# Mutating a nanobody against a GntR family transcriptional regulator

The target, a GntR family transcriptional regulator from Pseudomonadota: MPENWNDEQPIYRQLRDRVSGLIMDGTFSEGEAVPSVRTVAAEQQINHLTVAKAYQELVDIGVLEMKRGRGMFVLSGARQTLFDLERQKFEVNEVPAIVARLEMLGISIDQFISLLKAAK

The starting nanobody, numbered sequentially along its chain: EVQLVESGGGLVQPGGSLRLSCAASGFTFSKYLMSWVRQAPGKGLEWIGRINEDGSTYYNPSLKSLVTISRDNSKNTLYLQMNSLRAEDTATYYCAKKRRGAVSLFNPILNLDYWGQGTTVTVSS

Predicted structure:
């Protein structure tokens, strides 16, 4: 059954993010095979080059590795690599956006800390 | 040989609760992801959820409020707690073991290699 792709984002990016999520949540262990490009393309009725692009991006950042004659595998250290990238994205992109919004709303850091504690 | 034996099914009234068990043998239970799947009469298979080696759980969003999956690695046993049951929850409930690797990114049922025989739950007023 084909996935409900978001029309506002490229499919390769959504697929890349789905594979990353499956590695981070433990569905794919390090050293295990992921489905082949052809299998995913057939299952989702999408262009195999789209799948290949998603997989290649994960290879480029050291998360997947092609093992010739055996397919695509999750690299040792991939989970940690993905967690580090998500932390960096949070620190570089999301934290500054939060700061800007706090300034716009007149919320002090102490007030924000209190809000965070209450939400826990 | 891998064996999975479900138990705890039966007749329950709407609004009731049941706890299903799955006794596992023939593999190192603590090292594998385990899943529950159900099949209502005349319907296809519906994935309920998964529990990882470390106890982390992931659920079908349509069933998330109804079910809780747990495991006891010391007893090689997987559990499914179901609450607030409705007639549409009438089904055969299967325990299944996840294979190593994956054959699908999107259909978790396709990544299950051994299945129990199932236990039947009937929700009837």

All structures and changes in binding are predicted by computer, not measured in the laboratory.

## Design 1: Y58N + L105K

Against the starting nanobody, the first reference, Y58N + L105K is predicted to be very harmful. Binder Y58 in CDR2 packs and hydrogen-bonds with target D25, while L105 in CDR3 nestles among target V19, L22, F28, P35 and V40. The mutant cannot be placed reliably. Burying lysine's charge is probably costly, though losing the tyrosine may contribute.

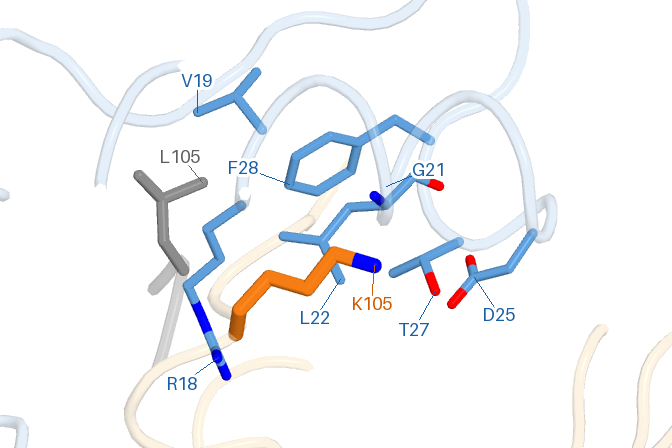
L105K overlaid on the reference pose near target V19, L22 and F28, with the old side chain gray, the new orange and target residues blue. In every panel, a dashed line is a polar contact in that particular model; a bond that most other predictions lack is treated as absent in the text.

## Design 2: S104N + F106I

With S104N + F106I, predicted affinity is much lower. In the reference, binder S104 hydrogen-bonds to target E43, and F106 lies against target E3, W5, L15, R18, E43 and Q44. The new contacts are uncertain, but isoleucine may cover this broad patch less well than a flat ring.

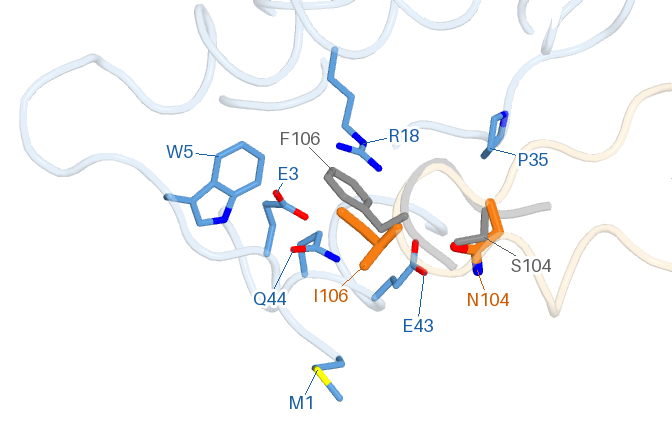
S104N + F106I on the reference pose, near target W5, R18 and E43.

## Design 3: F106Q

F106Q is predicted to destabilize the complex severely. No dependable binding arrangement emerges. This single mutation isolates the importance of binder F106, suggesting that a polar amide cannot replace its ring against target W5, L15 and R18.

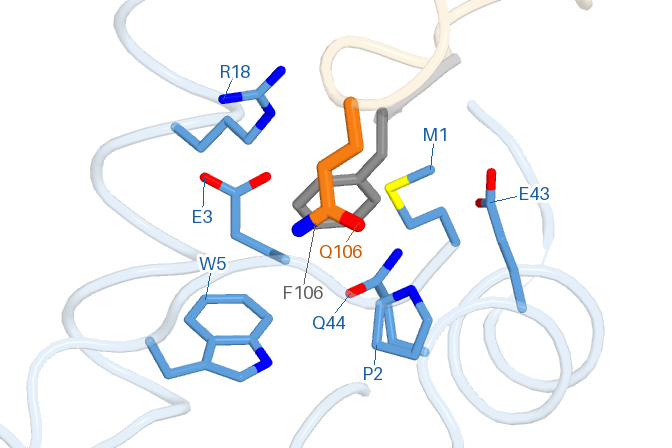
F106Q superimposed on the reference, beside target W5, R18 and Q44.

## Design 4: A102G + V103W

A102G + V103W is predicted to be helpful and becomes the reference. In CDR3, G102 gives up alanine's packing with target F28 and P35 but keeps its backbone hydrogen bond to A33. W103, like valine, only grazes target P35 and T39. Binder R50 gains a hydrogen bond to the target's D25 backbone. Glycine may let the loop settle differently, but neither mutation can be credited alone.

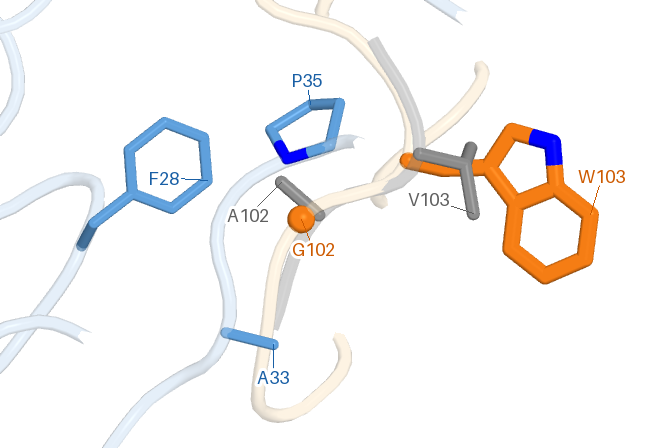
A102G + V103W beside target F28, A33 and P35.

## Design 5: K98E + F106R

K98E + F106R is far inferior to the new reference by the score. Binder K98 had packed against target T27 and hydrogen-bonded to its backbone; the mutant's placement is unresolved. Repulsion is plausible, with E98 near target E32 and R106 near target R18, although losing the F106 ring could suffice.

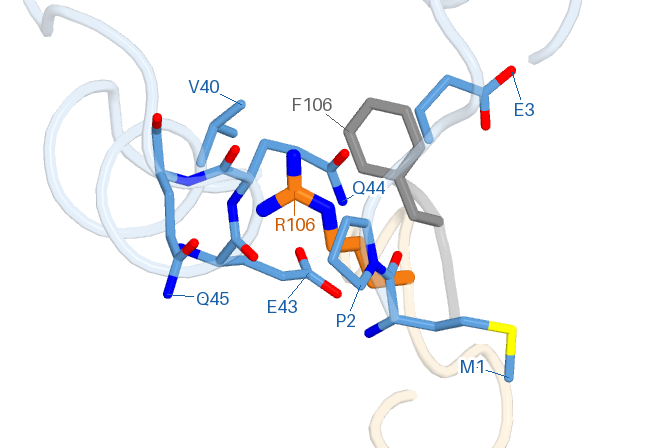
F106R on the reference pose, near target E3, E43 and Q44.

## Design 6: E53T

E53T is predicted to be harmless, but brings no gain and is not kept. This CDR2 glutamate only brushes target S29, and threonine has no lasting partner, so little seems to be at stake. Binder F106 exchanges contact with target E3 for N4.

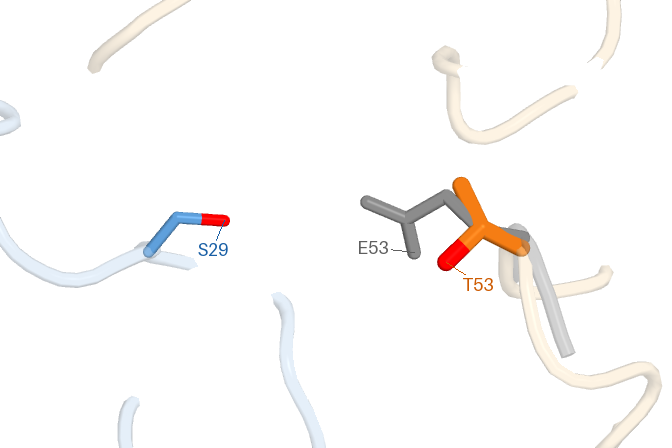
E53T beside target S29.

## Design 7: Y58F + L105M

Predicted affinity is lower for Y58F + L105M. Binder F58 still rests against target D25, and M105 keeps leucine's contacts while also reaching target L15 and Y55. The contacts do not explain the decline, though ordering a flexible methionine may carry a cost.

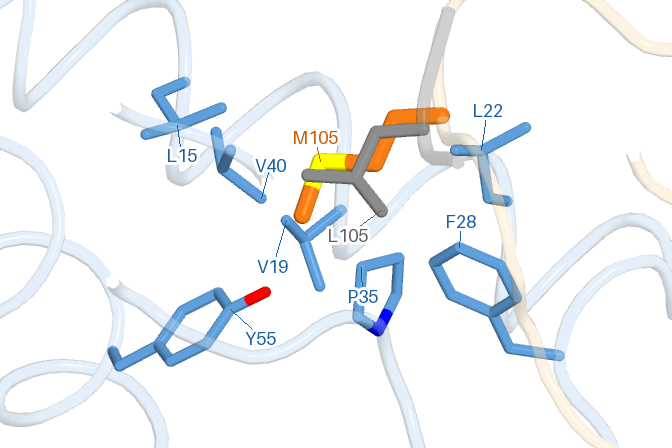
L105M among target L15, V19, L22, F28 and Y55.

## Design 8: S56D + G102A

S56D + G102A is predicted to destabilize the complex greatly. Neither serine nor aspartate at CDR2 position 56 steadily contacts the target. The restored A102 meets target F28 but loses the backbone hydrogen bond to A33. Either its methyl group or the added negative charge could be responsible.

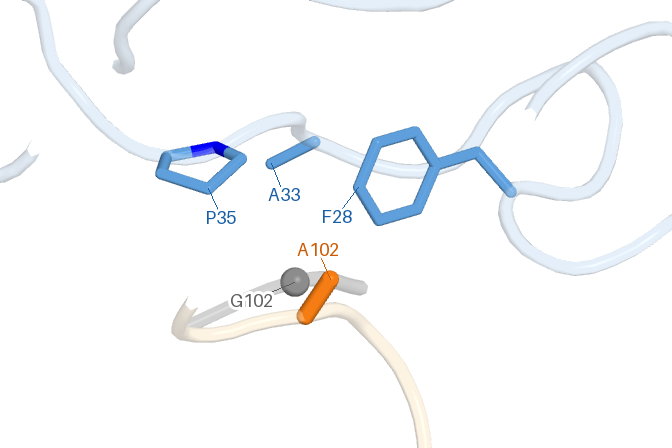
G102A near target F28, A33 and P35.

## Design 9: R100N + N111H

By the score, R100N + N111H is inferior. Binder R100 forms a salt bridge with target E32, which neutral N100 hardly reaches. H111, also in CDR3, gains packing with target F28 where asparagine had no stable contact. The lost charge pair may outweigh that gain.

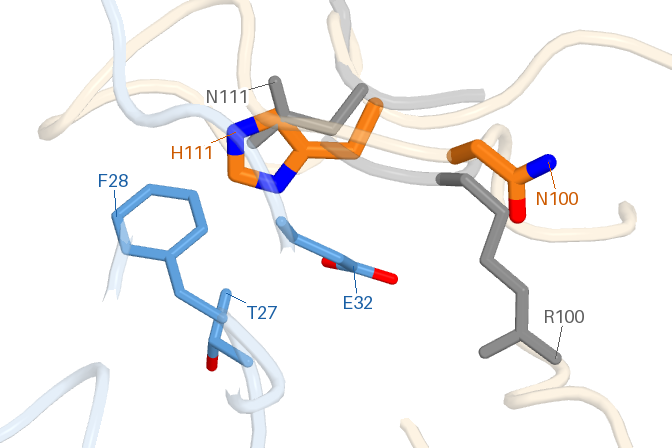
R100N + N111H with target T27, F28 and E32.

## Design 10: D54E + S56N

The CDR2 pair D54E + S56N is predicted to be harmful. Neither original residue holds a target contact; E54 now skims target R79, while N56 stays free. Binder E53 gains a salt bridge with R79, but R50 loses its hydrogen bond to the target's D25 backbone, possibly an unfavorable exchange.

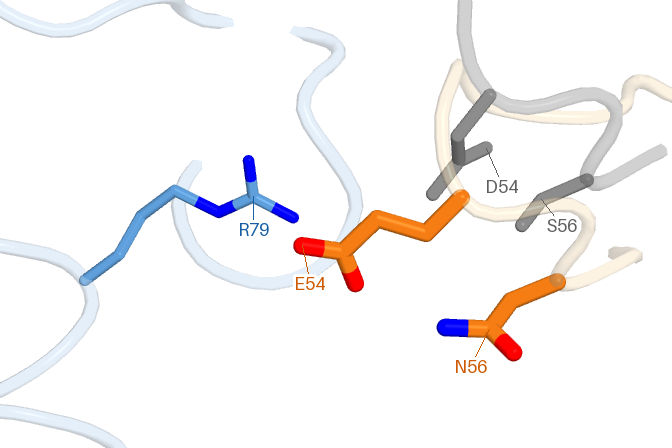
D54E + S56N near target R79.

## Design 11: G101E

G101E leaves predicted affinity essentially unchanged, and the reference stands. Binder G101's backbone hydrogen bond to target E32 gives way to a faint contact with A33, while binder R50 gains packing against target T27. That hydrogen bond appears dispensable or compensated.

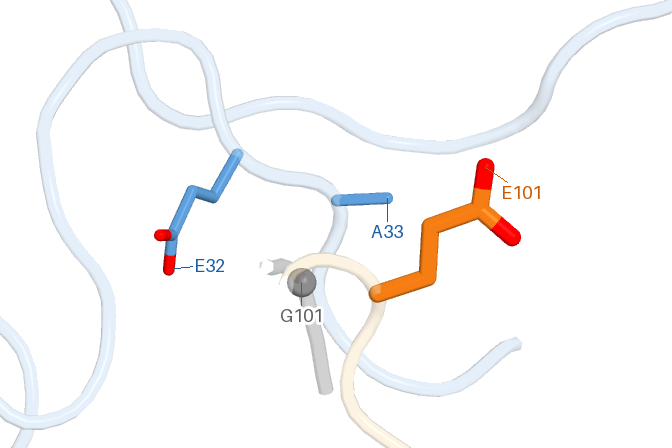
G101E beside target E32 and A33.

## Design 12: W103Y

W103Y is predicted to be neutral and is not adopted. Tyrosine sits against target T39, whereas tryptophan only grazes P35 and T39. Closer aromatic packing here apparently adds little.

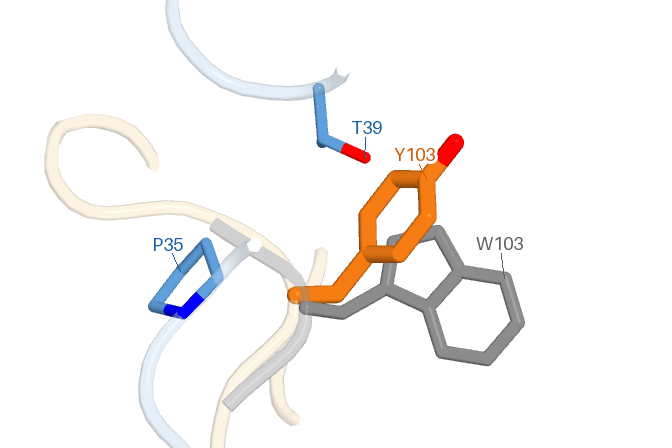
W103Y with target P35 and T39.

## Design 13: W103P

W103P is predicted to stabilize the complex and joins G102 in the reference. Proline retains the light contacts with target P35 and T39 and brushes E43, while binder G102 loses its hydrogen bond to target A33. These contacts do not account for the gain; proline may restrict CDR3 to a suitable shape.

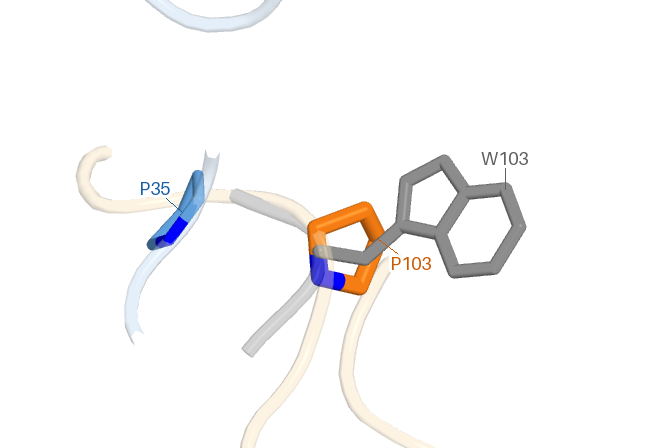
W103P beside target P35.

## Design 14: G102A + P103D

For G102A + P103D, predicted affinity is far lower. Binder A102 packs against target F28 and P35, which glycine scarcely touches, and D103 remains at the margin of target P35 and T39. With packing increased, the cause may instead be altered loop shape or a negative charge near target E43.

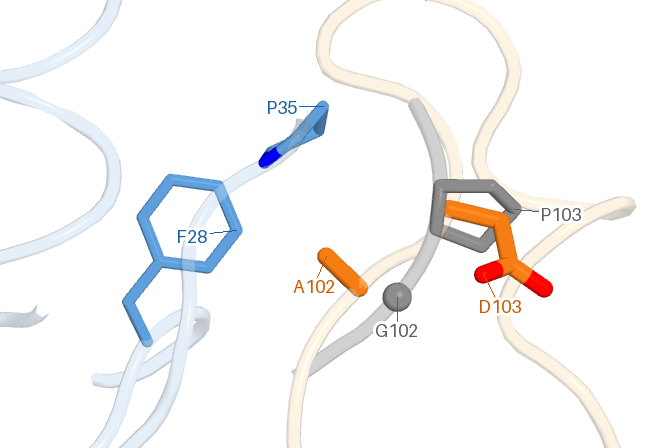
G102A + P103D near target F28 and P35.

## Design 15: R100K + L105I

R100K + L105I is predicted to be strongly harmful. Binder K100 lies against target E32, as arginine does in this reference. I105 preserves the backbone hydrogen bond to target R18 and adds packing there, but loses F28. Isoleucine's branching near the backbone may fit the pocket poorly, though its effect is not isolated.

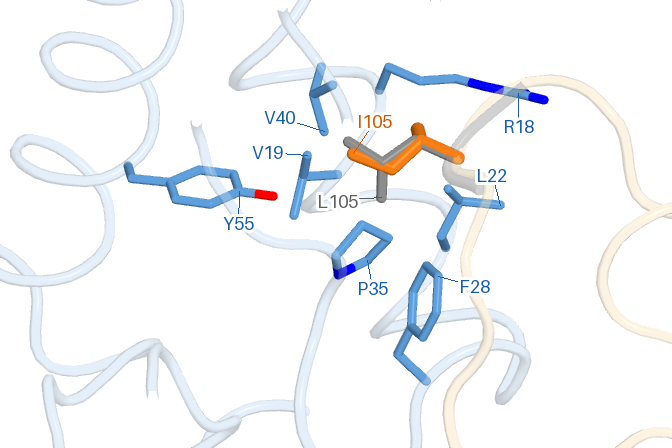
L105I among target R18, V19, L22, F28 and V40.

## Design 16: P103T + S104D

P103T + S104D is greatly inferior by the score. The mutant has no trustworthy placement. It replaces both the lightly contacting proline and the serine that hydrogen-bonds to target E43. Aspartate would probably repel that glutamate, and threonine may loosen the loop.

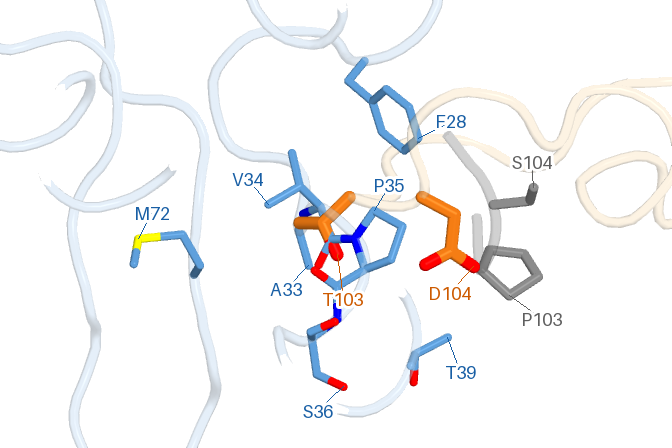
P103T + S104D on the reference pose, near target P35, S36 and T39.

## What the target wants from a binder

Design 13 is the best overall, carrying A102G + V103P relative to the start, with much higher predicted affinity and a confidently modelled interface.

Its sequence: EVQLVESGGGLVQPGGSLRLSCAASGFTFSKYLMSWVRQAPGKGLEWIGRINEDGSTYYNPSLKSLVTISRDNSKNTLYLQMNSLRAEDTATYYCAKKRRGGPSLFNPILNLDYWGQGTTVTVSS

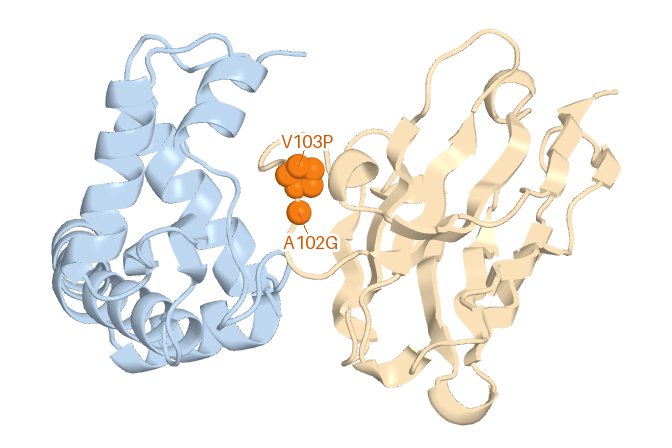
The final complex, with the target pale blue, the binder pale orange and side chains that differ from the start as orange spheres.

The predictions favor a hydrophobic center in CDR3: leucine at binder position 105, in the pocket of target V19, L22, F28, P35 and V40, and phenylalanine at 106, against target W5, L15 and R18. Of the two, only F106 is tested alone.

Around this center, they favor polar and positive partners for a largely acidic rim. Binder R50, N52 and Y58 engage target D25, K98 meets target T27, R100 lies against target E32, and the small S104 hydrogen-bonds to target E43. Glycine at 102 and proline at 103 seem to contribute through loop shape, while binder positions 53 and 101 tolerate the substitutions tried.

The predictions argue against polar or charged replacements at 105 and 106, and against new acidic residues at 98, 103 or 104. Designs with methionine or isoleucine at 105, or alanine restored at 102, also fare worse. Most of these warnings rest on paired mutations, and additional contacts alone do not ensure higher predicted affinity.